User: Which surface of this target does the binder cover? It's an alanine acetyltransferase from an unclassified Siphonobacter, possibly just one domain.

Target: MPYSFDPFPVLTTDRLVLRQLTPDDTEDMFSLRSNPELMKYIPRPLALSSNDALVLIEQMNQRTQEQKSIIWGISLRENPALLGFIGFVNLYPEHFRAEVGYMLHGNFHRKGIIREALNQVIRYGFETMHLHTIEAITDPENIASAAVLTQYGFQQEGHFRENRFFNGKFISQINWTLFRSAFLKTTNQE

Starting minibinder: DEDLSPEERLERFKKRLARMYKELIRLAEENPNGKDPEIKKEYRKAMRKYLALKAEKYKFKKKNQ

Backbone model:
């Protein structure tokens, strides 16, 4: 079933707003995507200019229009500046499955922001998009992301050694899965 | 307004955008699962205005750098 993201859904928490990325976000997106430390575990080229970041924002929005992904910008409720982004980087509607991904500016790490945003995105996926599973794919060395996923109840279902070639090097992937039933059990009662 | 400095014009954009941003949040929270068609219609209109003003601000800021 195709998903409808028009109008783009704004999601909120006590302190966050998850909203559509726009060209006004270009400089903040560039600071995220040009940073080698933040990109350490993301097998994508670093952004080399602000224009690379603008093109990325346009591509992300185009993919949302095509119902292939949906990416939210993360902001505080009172300040629309972009802190990071989170969403379903790939959708598999015929399988009721989506892959979640996120990135957060380093100044906002260790403040619970990703966990807070992830809760809303996962809830949207299970309750509004009617997904059966949400998956995540991580580099085995990304211990911080593994900790977030484990806390949410994601289960490691695969470790695929050296299954991708990037920057002259073979890299591995860990696959994680969260079932709708596990999410419902931990968050509230029906 | 041609009497305003670029910094004053950006502050006007910022104030208008802050009001629109708060309205979008209010509408989203009134219709969190998107099922109320009247609120959804109002939200769509507010979103279009907000995005248009953001685009206008972006063009102005880029031109005056």
């Amino acid at each position: 079933m195709p998903y409808s993201f028009d109008p783009f859904p704004v999601l909120t928490t006590d302190r966050l707003v998850l909203r559509q990325l726009t060209p006004d976000d270009t400089e903040d997106m560039f600071s995220l995507r040009s940073n080698p430390e933040l990109m350490k575990y993301i097998p994508r080229p670093l952004a080399l200019s602000s224009n690379d970041a603008l093109v990325l924002i346009e591509q992300m929005n185009q993919r949302t229009q095509e119902q292939k992904s949906i990416i939210w910008g993360i902001s505080l409720r009172e300040n629309p500046a972009l802190l990071g982004f989170i969403g379903f980087v790939n959708l598999y509607p015929e399988h009721f499955r989506a892959e979640v991904g996120y990135m957060l500016h380093g100044n906002f790490h260790r403040k619970g922001i990703i966990r807070e945003a992830l809760n809303q995105v996962i809830r949207y996926g299970f309750e509004t998009m009617h997904l059966h599973t949400i998956e995540a794919i991580t580099d085995p060395e990304n211990i911080a992301s593994a900790a977030v996923l484990t806390q949410y109840g994601f289960q490691q279902e695969g470790h695929f050694r050296e299954n991708r070639f990037f920057n002259g090097k073979f890299i591995s992937q860990i696959n994680w899965t969260l079932f709708r039933s596990a999410f419902l059990k931990t968050t509230n009662q029906e | 307004d041609e009497d305003l400095s670029p910094e004053e014009r950006l502050e006007r954009f910022k104030k208008r955008l802050a009001r629109m941003y708060k309205e979008l949040i209010r509408l989203a929270e009134e219709n969190p699962n998107g099922k109320d068609p009247e609120i959804k219609k109002e939200y769509r209109k507010a979103m279009r205005k907000y995005l248009a003003l953001k685009a206008e601000k972006y063009k102005f800021k880029k031109k005056n750098q």

Advisor: The binder lays two helices across the target's loop from D6 to T12, the strand at V17, the stretch from T22 to D24, and the region from L76 to P80. Every structure and outcome here comes from computation, with no measurement behind it.

User: Real talk, is Y43→N + Y58→F in the binder bad news for binding?

Advisor: No, the prediction is neutral, so the start remains the baseline. In helix 2, Y43 rests against target P7 and V10 and hydrogen-bonds to the backbone of F8 and V10; asparagine keeps only P7. F58 extends the tyrosine's contact with target P23 to D24 and L54. Gain and loss may cancel.

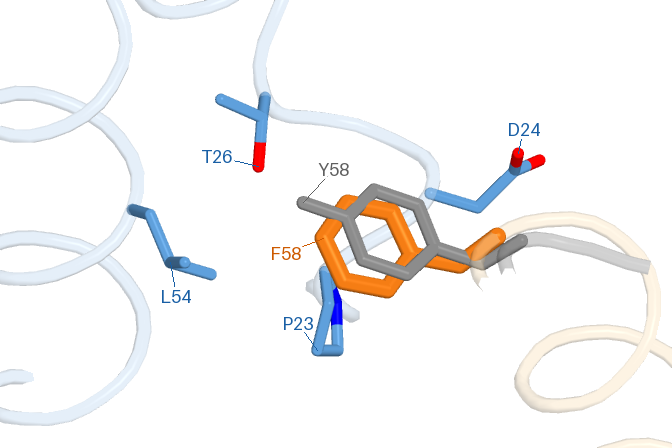
Y58→F beside target P23, D24, T26 and L54, with the old side chain gray, the new one orange and target residues blue. Throughout, dashed lines are the polar contacts of just the one model drawn; the description keeps to bonds found in a majority of the models.

User: Is A28→Y + E29→L expected to be affinity-enhancing or affinity-reducing?

Advisor: Expected to be strongly reducing, with no reliable bound arrangement. In helix 1, A28 sits against target V10, while E29 hydrogen-bonds to target T12 and forms a salt bridge with R77. Leucine can make neither bond, and tyrosine may be too bulky for the alanine's place.

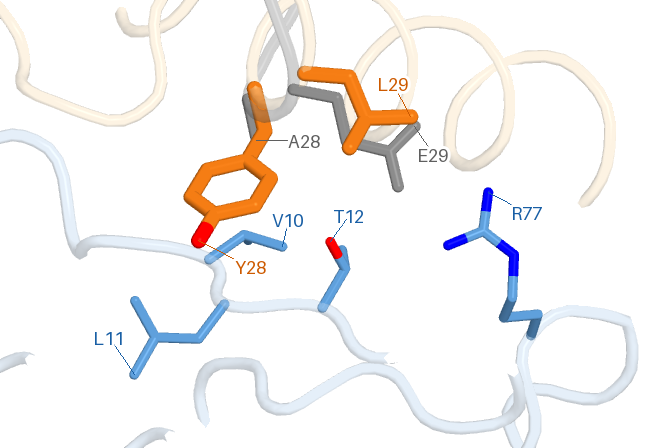
A28→Y + E29→L, overlaid on the baseline pose, with target V10, L11, T12 and R77.

User: My supervisor wants this checked: is the A18→V + K49→A version a better binder than the baseline?

Advisor: Yes, it's predicted to be better, and it becomes the baseline. Neither original residue has a steady target contact, nor does A49, but V18 in helix 1 grazes target E78 and P80. Nearby, binder L17 gains target P80, and binder Y21 gains R77 and N79. A snugger fit here may outweigh losing binder R44's hydrogen bond to target D6 and binder K54's salt bridge to target D24.

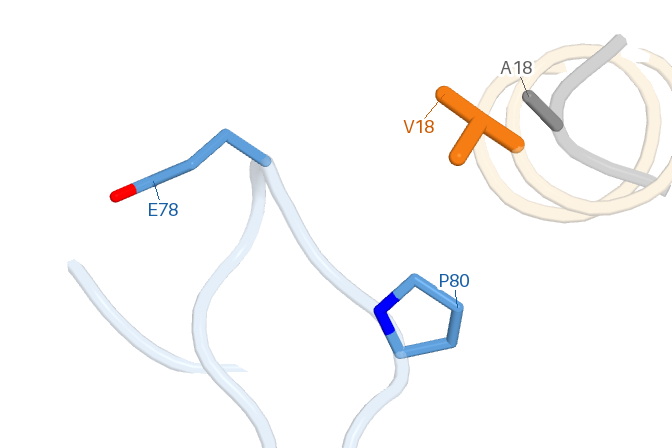
A18→V with target E78 and P80.

User: Hey, L51→N + Y58→M: good idea or bad idea for binding?

Advisor: Bad idea; predicted binding drops steeply, and the complex can't be modelled with confidence. Baseline L51 brushes target Q20 and T22, and Y58 lies against target P23 and D24. Trading a leucine for a polar amide and a ring for a flexible chain may loosen this end of helix 2.

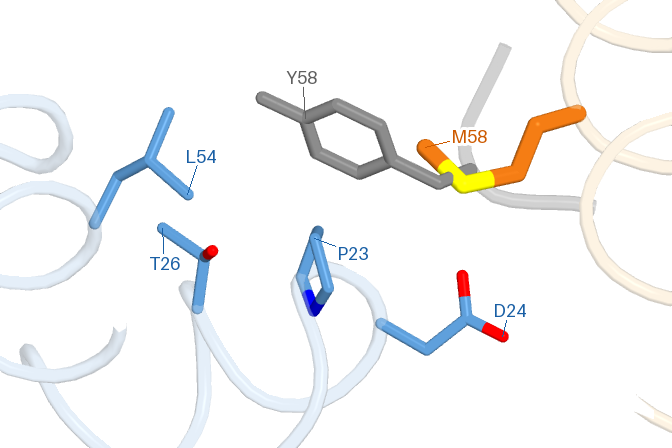
Y58→M with target P23, D24, T26 and L54.

User: Real talk, is E29→D + L51→H bad news?

Advisor: Yes, predicted binding suffers badly, leaving no trustworthy pose. Aspartate keeps E29's charge but has less reach toward target T12 and R77. Histidine puts a polar ring where L51 skims target Q20 and T22. Either could be responsible.

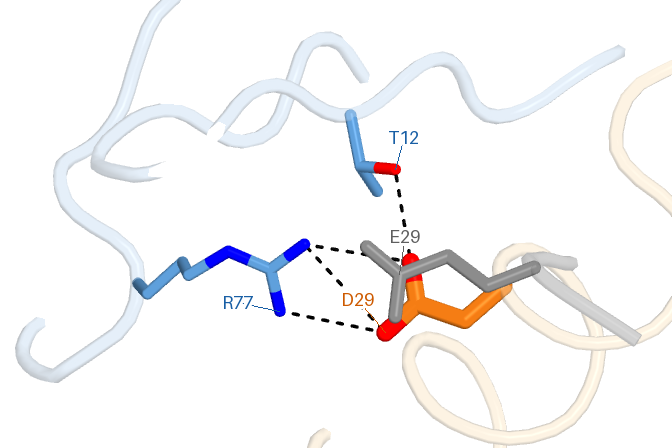
E29→D with target T12 and R77.

User: Should I25→Y + R44→K enhance or reduce affinity?

Advisor: It's expected to reduce it greatly. I25 in helix 1 nestles against target V17 and R77. Tyrosine touches T12 and hydrogen-bonds to R77, but leaves V17, while binder A28 loses target V10 and binder E29 stops resting on T12. The larger ring may be displacing the helix. In helix 2, K44 keeps target P7 but lacks the arginine's salt bridge to D6.

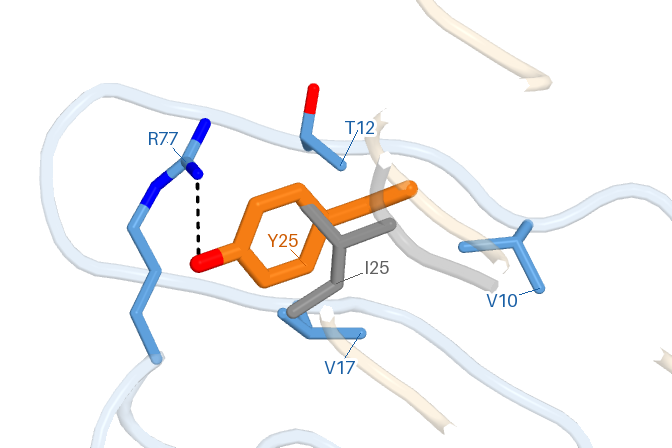
I25→Y with target V10, T12, V17 and R77.

User: Does the I25→Y + R44→D version bind better than the baseline?

Advisor: No, it's predicted to be far poorer, with no dependable placement. Tyrosine again replaces the isoleucine on target V17, and aspartate puts a negative charge where R44 pairs with target D6. Repulsion is plausible, but the tyrosine is common to this round and the previous one and could explain both.

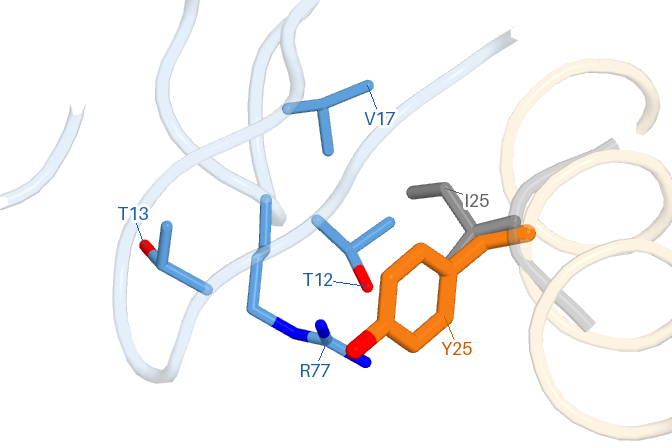
I25→Y, overlaid on the baseline pose, with target T12, T13, V17 and R77.

User: Hey, E29→D + K40→I: good idea or bad?

Advisor: Bad; computed binding falls sharply and the pose becomes uncertain. K40 in helix 2 only brushes target P7, so suspicion falls on shortening E29, the partner of target T12 and R77. Still, a branched isoleucine may carry its own cost.

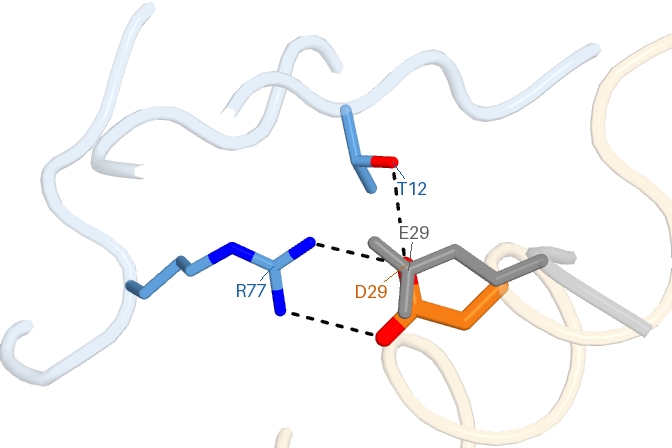
E29→D with target T12 and R77.

User: Real talk, is E29→D + Y58→F bad news?

Advisor: Yes, binding suffers in the prediction. D29 keeps the hydrogen bond to target T12 and the salt bridge to R77, but no longer nestles against T12, and binder L17 loses target P80. F58 keeps target P23 and D24 and adds L54. The shorter acid may tug helix 1 out of place, which would fit the other aspartate rounds at 29.

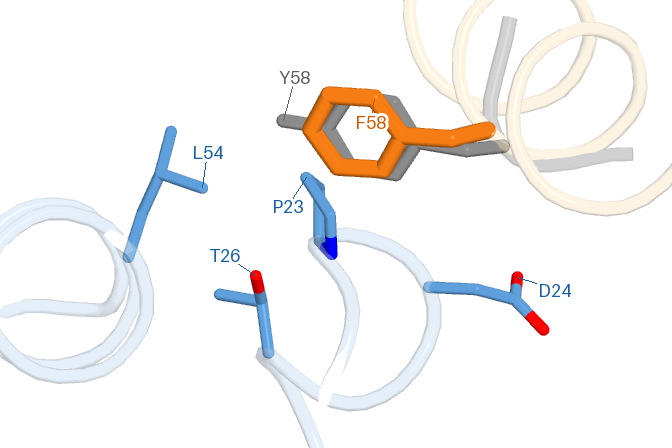
Y58→F with target P23, D24, T26 and L54.

User: Is M47→G + Y50→L expected to enhance or reduce affinity?

Advisor: Expected to reduce it. In helix 2, M47 lightly touches target F8 and V10, and Y50 grazes P80; neither replacement holds a contact. Binder K14 and V18 gain contacts along target E78 to P80, but binder Y21 loses R77, N79 and its hydrogen bond to the L76 backbone. Glycine may also weaken the helix.

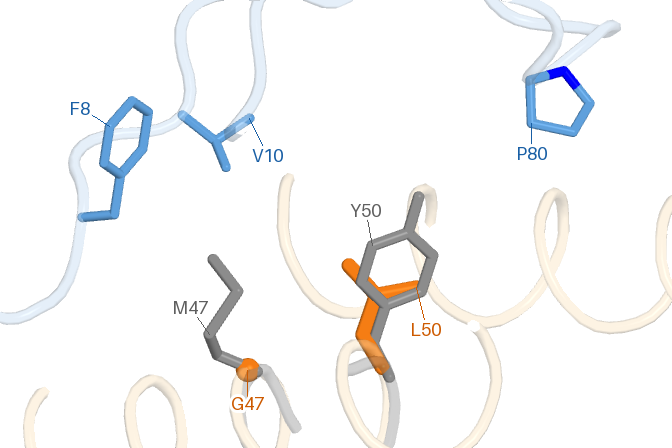
M47→G + Y50→L with target F8, V10 and P80.

User: Is the Y21→D + Y43→L version the better binder?

Advisor: No, it's modelled as much poorer. Y21 in helix 1 spans target V17, R77, N79 and P80 and bonds to the L76 backbone, whereas aspartate merely skims R77 and P80. L43 keeps target P7 but loses V10 and the backbone bonds. Since round 1 tolerates a similar loss at 43, removing Y21 is the likelier cause.

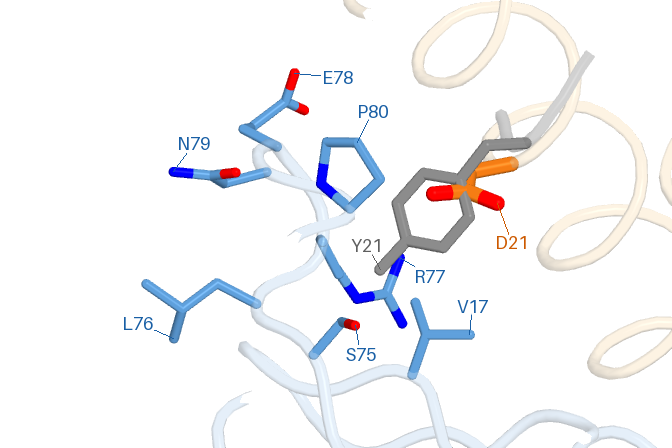
Y21→D with target V17, S75, L76, R77, E78, N79 and P80.

User: Hey, Y43→H + K57→M: good idea or bad?

Advisor: Neither, really. Predicted binding holds steady, and the baseline stays. Histidine partly mimics tyrosine, keeping target P7, V10 and the backbone bond to F8. M57 gives up the lysine's salt bridge to target D24, but binder K54 picks one up there and binder R44 regains its hydrogen bond to target D6, perhaps compensating.

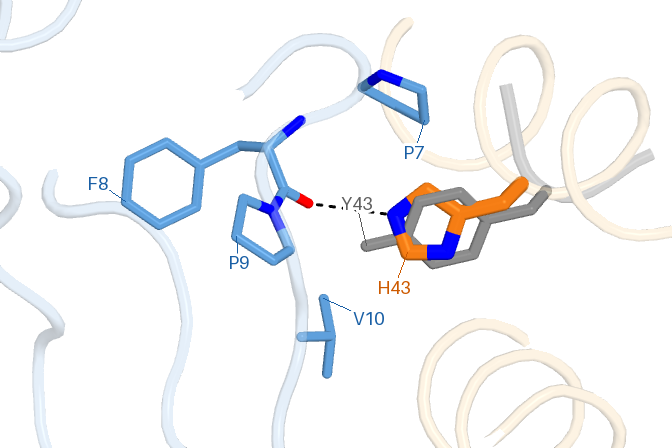
Y43→H with target P7, F8, P9 and V10.

User: Real talk, is V18→I + A28→S bad news?

Advisor: Yes, very bad for predicted binding, and no convincing complex emerges. Isoleucine adds bulk where V18 just reaches target E78 and P80, and serine brings a hydroxyl to A28's nonpolar contact with target V10. Both spots may be tight, though these light contacts don't explain so large a drop.

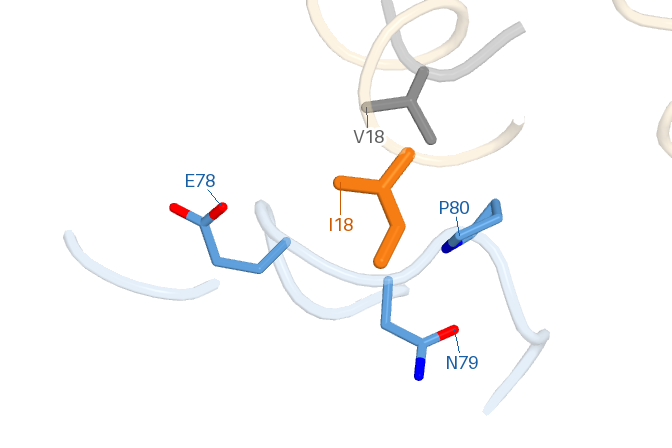
V18→I with target E78, N79 and P80.

User: Is E29→A + Y43→V expected to be enhancing or reducing?

Advisor: Expected to be neither, so it isn't kept. A29 lets go of target T12 and R77, and V43 retains only P7. Binder Y21 trades its hydrogen bond to target L76 for one to R19, while binder K14 and V18 gain target P80 and E78. The binder seems to resettle, suggesting that E29's bonds are dispensable and that an ill-fitting replacement may cost more than a small one.

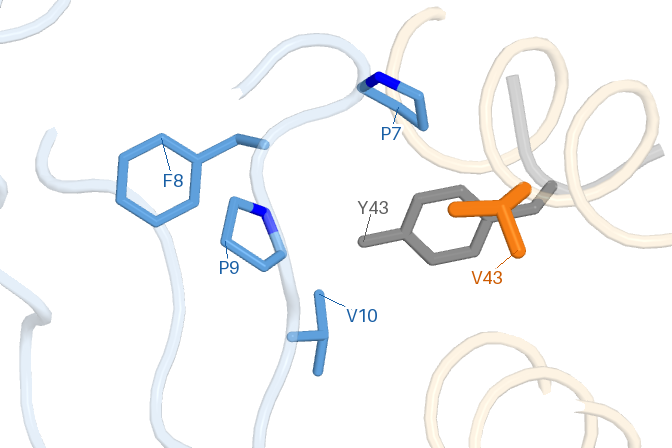
Y43→V with target P7, F8, P9 and V10.

User: Does the Y43→N + K54→A version beat the baseline?

Advisor: No, it's computed to be far poorer, without a credible pose. The swaps remove Y43's ring from the target loop at P7 to V10, and K54's long chain from target T22 and D24, along with its salt bridge to D25. N43 is tolerated in round 1, so the trouble may be K54→A or the combination.

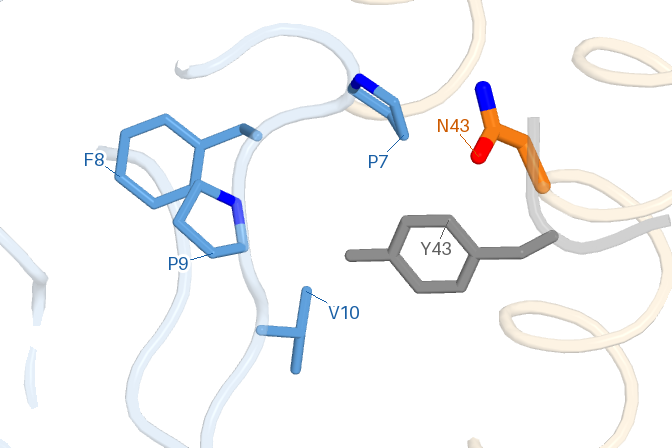
Y43→N with target P7, F8, P9 and V10.

User: Hey, Y50→F + K54→A: good idea or bad?

Advisor: Good idea; predicted affinity rises, and this becomes the baseline. Position 50 shifts from grazing target P80 to grazing T22. A54 keeps T22 and gives up the salt bridge to target D25, but also removes a positive charge near target R19, which may relieve repulsion. Binder Y21 gains target S75, and binder K40 and R44 engage target P7 and D6 more closely. Given round 15, the alanine's value seems to depend on its companions.

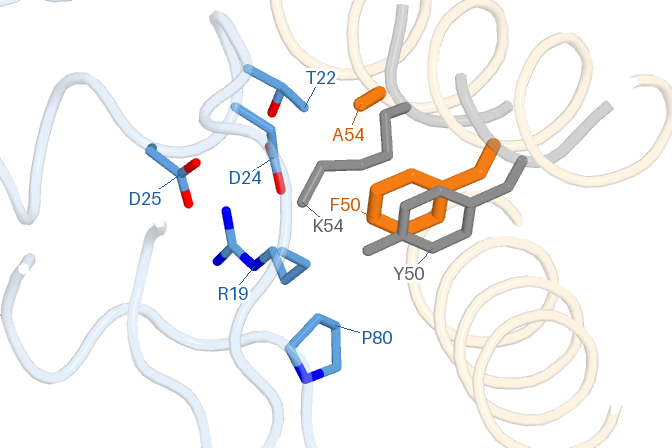
Y50→F + K54→A with target R19, T22, D24, D25 and P80.

User: Real talk, is Y43→L + M47→F bad news?

Advisor: Yes, predicted binding suffers heavily, and the binder has no reliable placement. Leucine can't make Y43's hydrogen bonds to the target's F8 and V10 backbone, and a rigid ring may crowd the spot where flexible M47 now rests on F8.

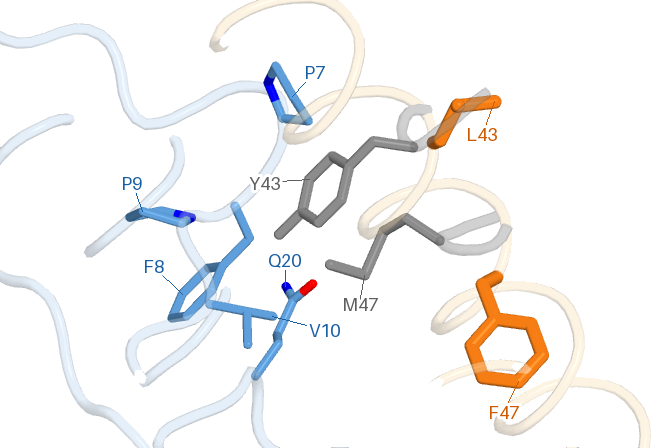
Y43→L + M47→F, overlaid on the baseline pose, with target P7, F8, P9, V10 and Q20.

User: Which design comes out best, and what does this target want?

Advisor: The best carries A18→V + K49→A + Y50→F + K54→A. It is predicted to bind far better than the start, with a confidently modelled interface.

Final sequence: DEDLSPEERLERFKKRLVRMYKELIRLAEENPNGKDPEIKKEYRKAMRAFLALAAEKYKFKKKNQ

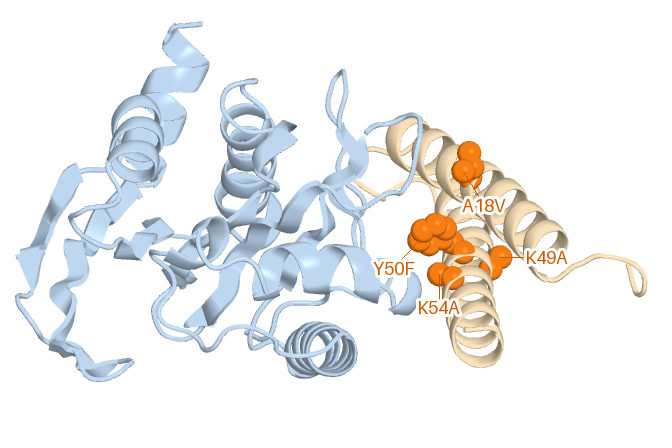
The whole final complex, with the target pale blue, the binder pale orange and side chains that differ from the start as orange spheres.

Advisor: Every swap comes paired, so individual preferences are inferences. On binder helix 1, the predictions favor tyrosine at 21, spanning target V17 and S75 to P80, with compact nonpolar neighbors: valine at 18 by P80, isoleucine at 25 on V17 and alanine at 28 on V10. Glutamate at 29 suits target T12 and R77, though alanine can be tolerated.

On helix 2, they favor arginine at 44 for target D6, methionine at 47 on F8, leucine at 51 by Q20, phenylalanine at 50 together with alanine at 54 near T22, and an aromatic ring at 58 on P23. Tyrosine at 43 grips the target's P7 to V10 loop and lysine at 57 pairs with D24, but both are replaceable in some pairings.

The predictions argue against stripping the ring from binder position 21, adding bulk at 25 or 28, putting aspartate or leucine at 29, using leucine at 43, and making 51 polar.